The starting design was an 81-residue minibinder that lay, through its first two helices and the loop between them, along a largely helical surface of MobC, a plasmid mobilization relaxosome protein from Eggerthellaceae. All structures and binding changes described here were computational predictions, not experimental observations.

Target sequence: MSNMNRINIRVTPSEYGRIASRAKQAGFSISEYLRRTALHERDGPTIIVDDDVLKDMLRNLKGAATNVNQVAYVVNSRHRPEELLPELRRSLACIEASSEAITKLITDARNSI

Starting binder sequence: GITEQDYVQLIYYLAGIAKNVDDDHALLVMMKAIRYVARGRYRDALETLRNYRSSPDFKLSPENARILDRVIDLMERRLSQ

Computed backbone of the complex, before any changes:
């Protein structure tokens, strides 16, 4: 015999549409989505983020790392590095902005499930 | 404590690792550590790097792993004072 159990629930038409939309966005059937959500499983394809957009953002972040490395190298080669710290701080601001955007993108994708 | 020279060295080494990694997780970890250093949150940066170094997800080249170990050693010495 089957070793599966069945759970029956009733939902309004509005609830059905919202659940179906979230399940589709997560890449699951409605039943699978409900099971994963109730069990607090986050293993599914939570990467609904456009893969190309994420890859572009990571590429830009790596470019910012290169710029910071080059500025830090120049500062490191000076006898009085404190004079160039403002330049280094400006280059670090690009990392801050890029990192924050990526974190928001990932967080928004996870919360949409 | 962390001197201005140490600060610049930490940024230099961490950004150097970050620009050369192929693993996205490693990139994000290095950036998190850089952001902590930039904010003067050196113990948070050290904890981030230590946790990554001992993580099953650790994925750096041998060269970058040696650089990371030097960064961790430097921070441990400066912050233990």
């Amino acid at each position: 015999m089957s070793n599966m159990n069945r759970i029956n629930i009733r939902v309004t038409p509005s609830e059905y549409g919202r659940i179906a939309s979230r399940a589709k966005q997560a890449g699951f059937s409605i039943s699978e989505y409900l099971r994963r959500t109730a069990l607090h499983e986050r293993d599914g394809p939570t990467i609904i983020v456009d893969d190309d957009v994420l890859k572009d953002m990571l590429r830009n972040l790596k470019g910012a790392a290169t710029n910071v490395n080059q500025v830090a190298y120049v500062v490191n080669s000076r006898h009085r590095p404190e004079e160039l710290l403002p330049e280094l701080r400006r280059s670090l601001a690009c990392i801050e902005a890029s990192s924050e955007a990526i974190t928001k993108l990932i967080t928004d994708a996870r919360n949409s499930i | 404590g962390i001197t201005e020279q140490d600060y610049v060295q930490l940024i230099y080494y961490l950004a150097g690792i970050a620009k050369n990694v192929d693993d996205d997780h490693a990139l994000l970890v290095m950036m998190k550590a850089i952001r902590y250093v930039a904010r003067g949150r050196y113990r948070d940066a050290l904890e981030t790097l230590r946790n990554y170094r001992s993580s099953p997800d650790f994925k750096l080249s041998p060269e970058n792993a040696r650089i990371l170990d030097r960064v961790i050693d430097l921070m441990e010495r400066r912050l233990s004072q």

Binder helix 1 ran past target Ala65 to Asn76 and also met target Leu85, Leu88 and Leu92. Helix 2 rested on target Leu58, Leu61 and Ile95. Salt bridges joined binder Asp22 to target Lys62, and binder Arg35 and Arg39 to target Glu96. Each step mutated the baseline, the best binder up to that point.

The first step changed Tyr12 to Val in helix 1 and Arg35 to Gln in helix 2. Tyr12 had packed against target Asn69, Ala72 and Tyr73, with a backbone hydrogen bond to Asn69, while Arg35 had paired with target Glu96 and touched Ser99. Carrying both mutations, the modelled complex appeared less stable than the baseline. No reliable pose emerged, so the lost ring and the lost charge were both plausible causes.

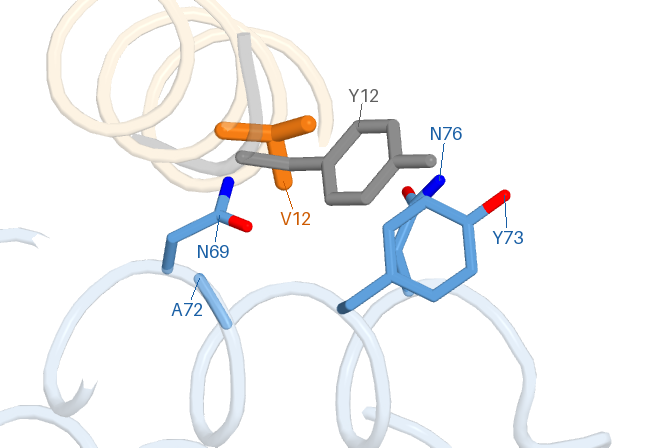
Tyr12 to Val near target Asn69, Ala72, Tyr73 and Asn76, with the old side chain gray, the new one orange and target residues blue. These views use one predicted model apiece and draw its polar contacts as dashes; only those that persist from model to model count as bonds in the text.

The second step changed Gly16 to Lys at a helix 1 site that had only grazed target Asn69. The predicted effect was reduced engagement relative to the baseline. The binder could not be placed with confidence, perhaps because a long side chain lacked room there.

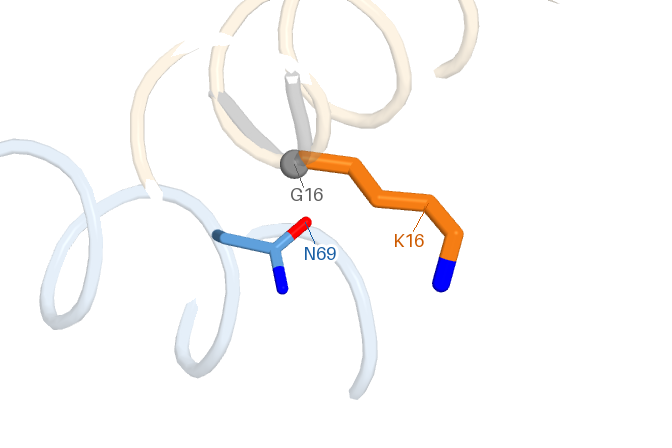
Gly16 to Lys beside target Asn69.

The third step changed Tyr7 to Phe in helix 1, where the tyrosine had made marginal contact with target Leu88 and Leu92. Its effect was to boost predicted binding, and the variant became the baseline. Phe7 packed against target Leu85, Arg89 and Leu92, although binder Leu27 lost contact with target Leu61. Removing the hydroxyl probably let the ring settle into this leucine-rich patch without burying a polar group.

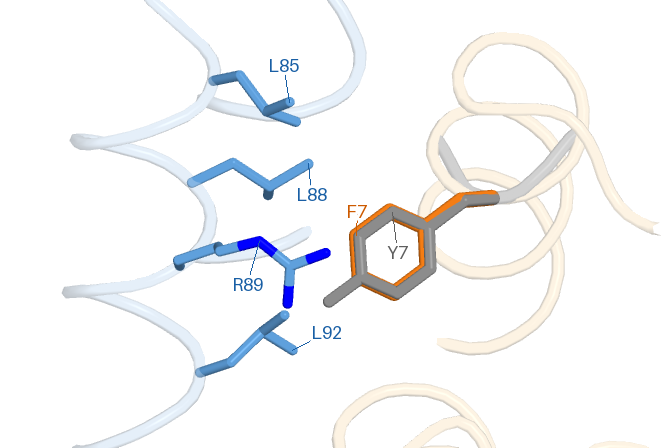
Tyr7 to Phe among target Leu85, Leu88, Arg89 and Leu92, with the old binder laid onto the new pose.

The fourth step changed Leu27 to Arg in helix 2, replacing a residue that had rested on target Leu58 and Lys62. In short, the prediction was for worse binding, and Leu27 stayed. The arginine lost Leu58 and placed its positive charge beside Lys62, whose backbone hydrogen bond with binder Val21 disappeared. Repulsion and poorer hydrophobic packing were the likely costs.

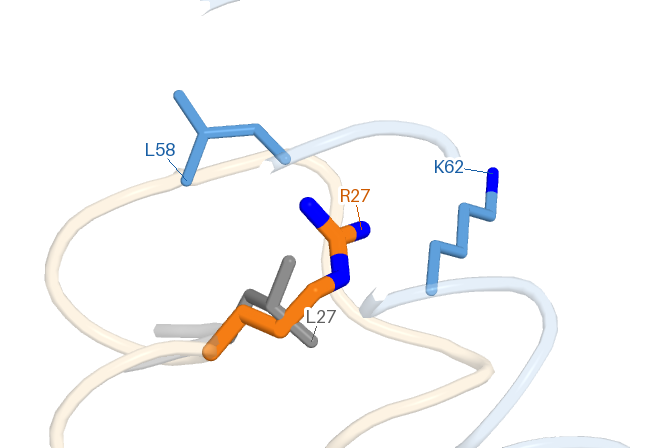
Leu27 to Arg next to target Leu58 and Lys62.

The fifth step changed Gln5 to Arg in helix 1 and Ala38 to Ser in helix 2. Gln5 had made no persistent target contact, and Ala38 had touched target Leu92. The predicted consequence was strengthened binding, and both mutations entered the baseline. Arg5 hydrogen-bonded to target Asn76 and to the backbones of Asn76 and Arg78, and lay against Pro81. Ser38 made a backbone hydrogen bond with target Arg89. Arginine's reach and multiple donors plausibly suited the place where the target helix gave way to a loop, but this step did not separate the two contributions.

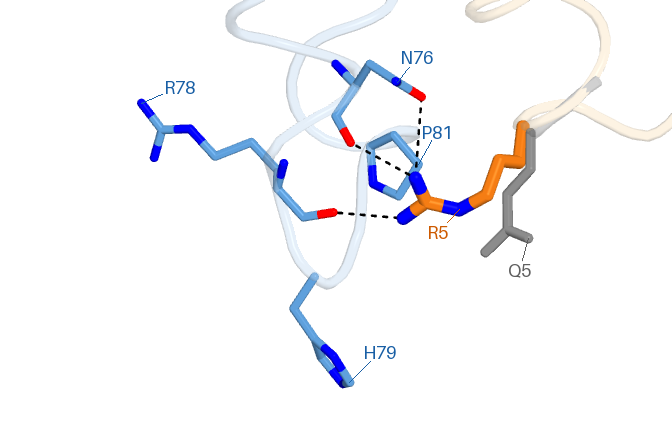
Gln5 to Arg near target Asn76, Arg78, His79 and Pro81.

The sixth step changed Phe7 to Met, removing a ring that by then contacted target Leu85, Leu88, Arg89 and Leu92. Owing to this mutation, the modelled complex weakened greatly, and Phe7 was retained. Met7 merely brushed Leu85, suggesting that the patch required a broad, rigid ring as well as hydrophobicity.

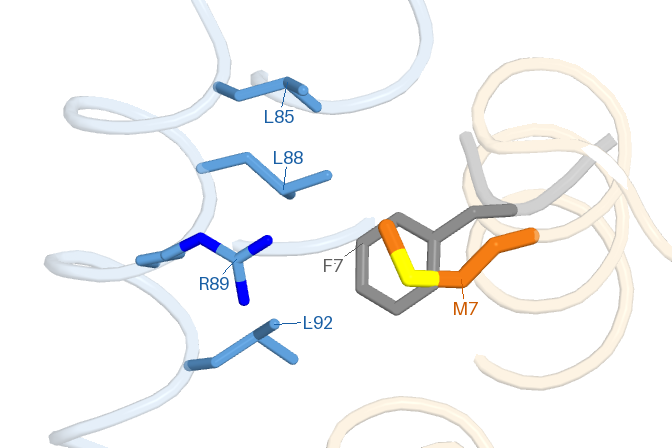
Phe7 to Met among target Leu85, Leu88, Arg89 and Leu92.

The seventh step returned Arg5 to Gln and changed Pro62 to Glu in binder helix 4. Arg5 had bonded to target Asn76 and Arg78 and touched Pro81, whereas Pro62 had no lasting target contact. With these mutations, the predicted complex appeared less stable, and the baseline stood. Neither new residue engaged the target. Loss of the arginine's bonds was the simplest explanation, though an effect of Glu62 on the binder's fold could not be excluded.

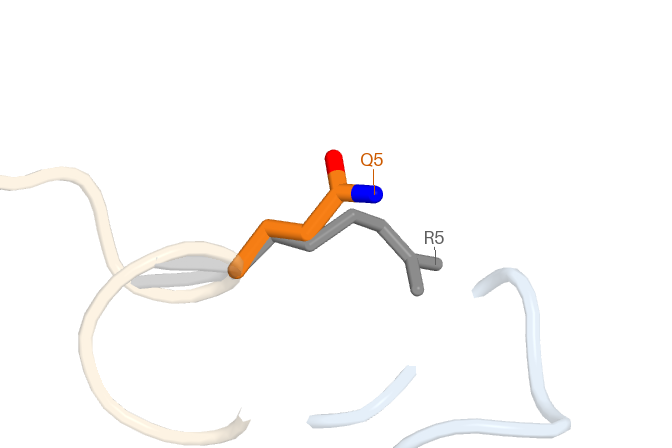
Arg5 to Gln, with the old binder laid onto the new pose and no target residue near enough to be drawn.

The eighth step changed Ile11 to Leu in helix 1 and Met31 to Phe in helix 2. Ile11 had contacted target Leu92, and Met31 target Leu61, Ala65 and Ile95. Predicted engagement was sharply reduced, and the pair was discarded. No dependable pose was found. Both replacements were hydrophobic, which suggested a mismatch of shape at one or both sites.

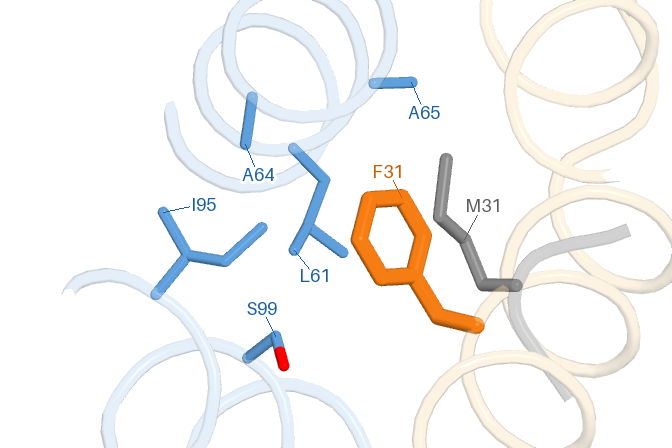
Met31 to Phe near target Leu61, Ala65 and Ile95.

The ninth step changed Arg5 to Asp and the loop residue Val21 to Ile. Arg5 had held the target around Asn76 and Arg78, and Val21 had made a backbone hydrogen bond with target Lys62. What the pair did was lower predicted binding, leaving the baseline unchanged. Ile21 kept its bond, but Asp5 scarcely reached target Pro81, and binder Phe7 and Val8 lost target Leu85 and Asn76, respectively. The short, acidic aspartate, unable to donate arginine's hydrogen bonds, was the likelier cause.

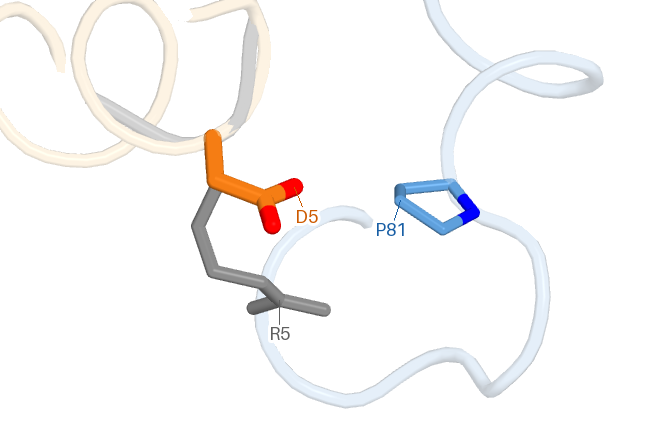
Arg5 to Asp near target Pro81, with the old binder laid onto the new pose.

The tenth step changed Val8 to Ile in helix 1 and Ser38 to Glu in helix 2. Val8 had packed against target Val75, Asn76 and Leu88, and Ser38 had made its backbone bond with target Arg89. In brief, binding was predicted to worsen, and neither mutation was kept. Ile8 additionally reached target Pro81 and Leu85, while Glu38 gained a salt bridge with Arg89 and packing on Leu92 but sat near the like charge of target Glu96. Binder Arg5 lost its bonds to the target backbone. That loss and the repulsion may have outweighed the new contacts.

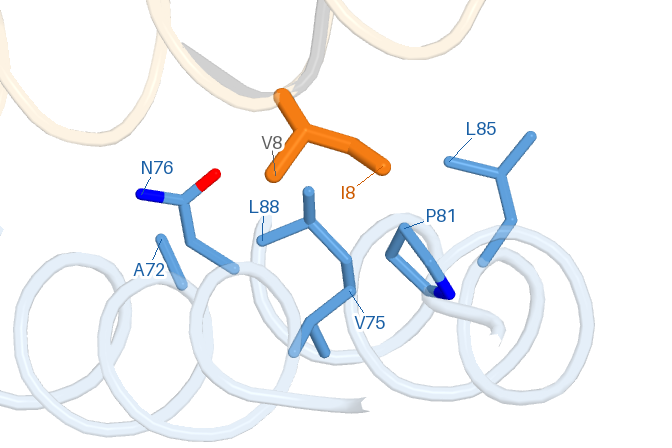
Val8 to Ile near target Val75, Asn76, Pro81, Leu85 and Leu88, with the old binder laid onto the new pose.

The eleventh step changed Ala18 to Arg in helix 1 and Met31 to Val in helix 2. Ala18 had lightly touched target Lys62 and Ala65, and Met31 had lain against target Leu61, Ala65 and Ile95. The predicted consequence was greatly weakened binding, and the variant was dropped. Without a trustworthy pose the cause remained open: arginine might have crowded or repelled Lys62, or valine might have fitted poorly in methionine's place.

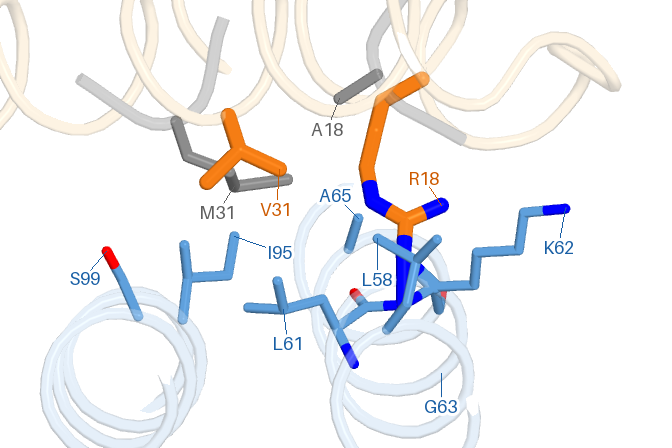
Ala18 to Arg and Met31 to Val near target Leu61, Lys62, Ala65 and Ile95.

The twelfth step changed Gly16, at the edge of contact with target Asn69, to Pro. As a result the modelled complex weakened, and glycine remained. Pro16 packed against Asn69, but binder Arg5 lost its bonds to the backbones of target Asn76 and Arg78. Together with the lysine result, this suggested that added bulk here disturbed the seating of helix 1, which proline might also have distorted.

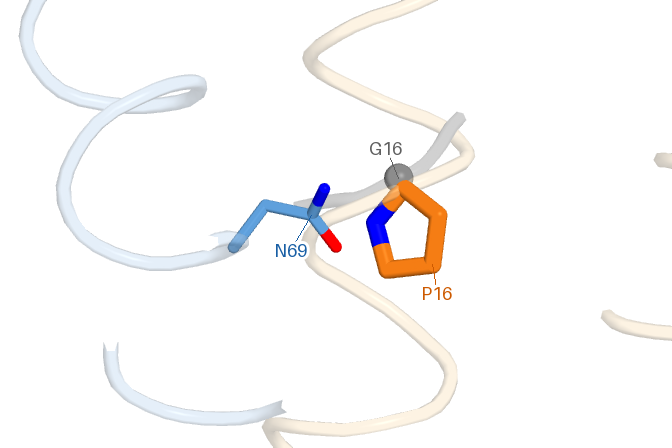
Gly16 to Pro beside target Asn69.

The thirteenth step changed Glu4 to Asp in helix 1 and Asp24 to Glu in helix 2. Glu4 had touched target Leu85 while lying near the like charge of target Glu82, and Asp24 had touched target Leu58. Carrying these mutations, the modelled complex appeared more stable, and it became the baseline. Both leucine contacts persisted, and the shorter Asp4 was no longer close to Glu82. Binder Ile11, Leu28 and Ser38 gained target Leu88, Ile106 and Leu92, respectively, while Leu28 left target Leu58 and Met31 left target Leu61 and Ala65. Relieved repulsion may have helped, but neither mutation was tested alone.

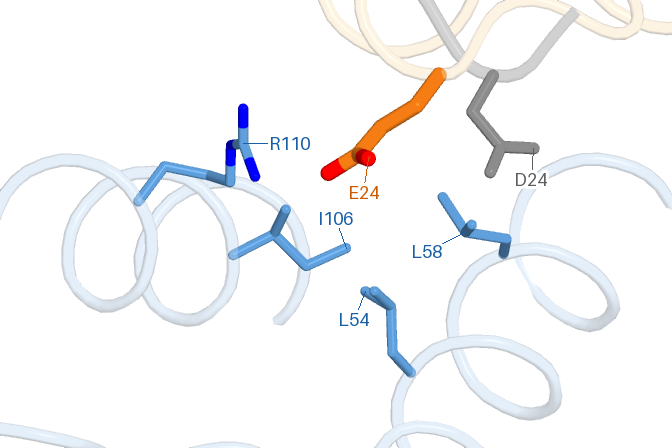
Asp24 to Glu near target Leu54, Leu58, Ile106 and Arg110.

The fourteenth step changed Arg5 to Tyr. Besides bonding to target Asn76 and touching Pro81, the arginine now reached the backbones of target Asn76, Arg78 and His79. Predicted engagement fell far below the baseline, so Arg5 stayed. Tyr5 kept only the packing on Pro81. This lone mutation suggested that the hydrogen bonds, more than bulk, gave arginine its value.

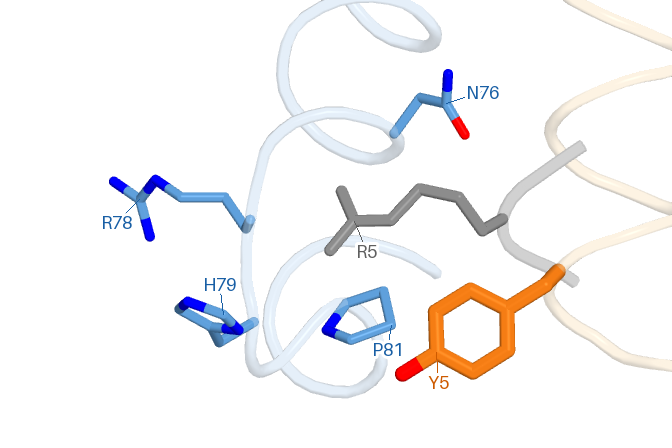
Arg5 to Tyr near target Asn76, Arg78, His79 and Pro81.

The fifteenth step combined Arg5 to Tyr, at the same hydrogen-bonding site, with Lys19 to Arg in helix 1. Lys19 had lain against target Ala65, Thr66 and Asn69. Together they cut predicted binding steeply and were not adopted. Tyr5 only skimmed target Asn76 and Pro81, while Arg19 hydrogen-bonded to Asn69 but lost Ala65. Tyr5 alone had caused a large loss, and Arg19 evidently did not make up for it.

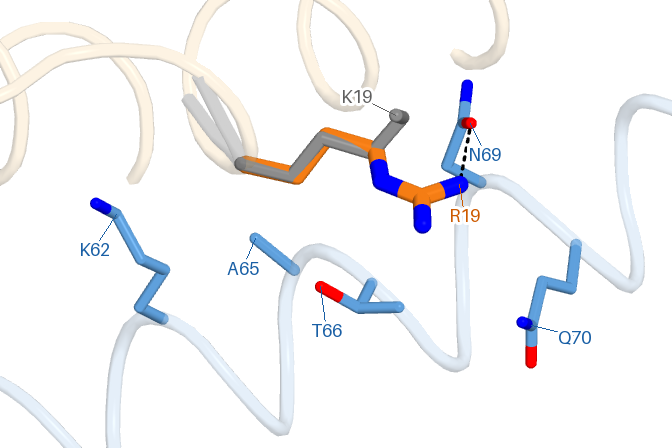
Lys19 to Arg near target Ala65, Thr66 and Asn69.

The sixteenth step changed Lys19 to Gln, again at the site facing target Ala65, Thr66 and Asn69. The prediction, in short, was little or no change, and the baseline kept Lys19. Gln19 preserved the packing and added hydrogen bonds to Thr66 and Asn69. Positive charge thus seemed dispensable here, although the contacts did not explain why the added bonds brought no gain.

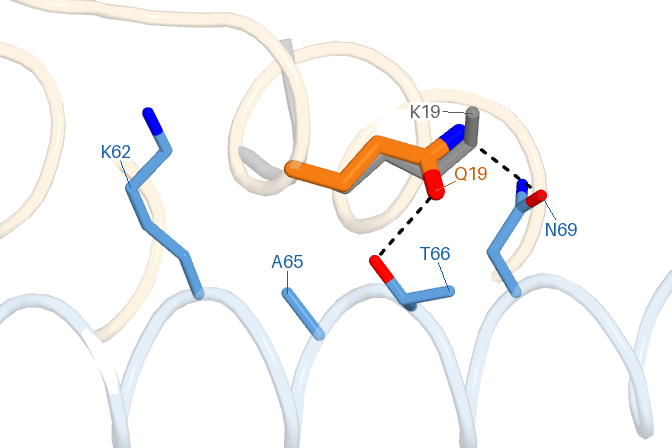
Lys19 to Gln near target Ala65, Thr66 and Asn69.

The best design was the baseline from the thirteenth step, carrying Glu4 to Asp, Gln5 to Arg, Tyr7 to Phe, Asp24 to Glu and Ala38 to Ser. It had a confidently modelled interface and was predicted to bind far better than the starting design.

Final binder sequence: GITDRDFVQLIYYLAGIAKNVDDEHALLVMMKAIRYVSRGRYRDALETLRNYRSSPDFKLSPENARILDRVIDLMERRLSQ

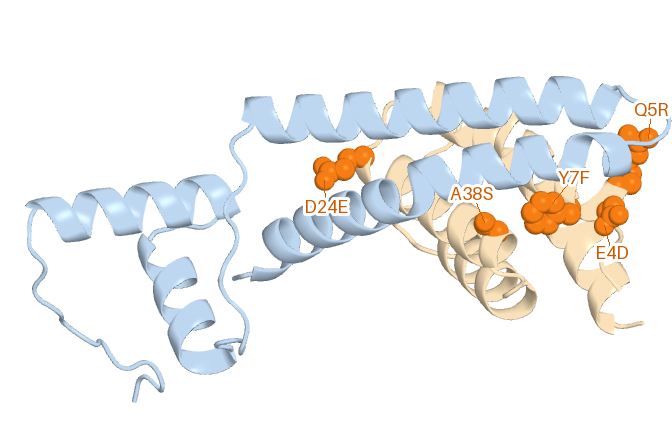
The final complex, with the target pale blue, the binder pale orange and side chains differing from the start as orange spheres.

The predictions most clearly favored two binder residues: Arg5, a long hydrogen-bond donor reaching target Asn76, Arg78 and His79, and Phe7, a nonpolar ring on target Leu85, Leu88, Arg89 and Leu92. They also favored hydrophobic Leu27 against target Leu58, Leu61 and Lys62, and accepted either lysine or glutamine at binder position 19. The final interface further rested on packing by binder Val8, Ile11, Tyr12 and Ala15, and on salt bridges from binder Asp22 to target Lys62 and from binder Arg39 to target Glu96 and Glu100, though none of these was tested alone. The predictions disfavored lysine or proline in place of binder Gly16, positive charge at position 27, and replacement of Arg5 or Phe7. More tentatively, since the evidence came from paired mutations, they favored keeping binder Met31 and holding acidic side chains away from target Glu82 and Glu96.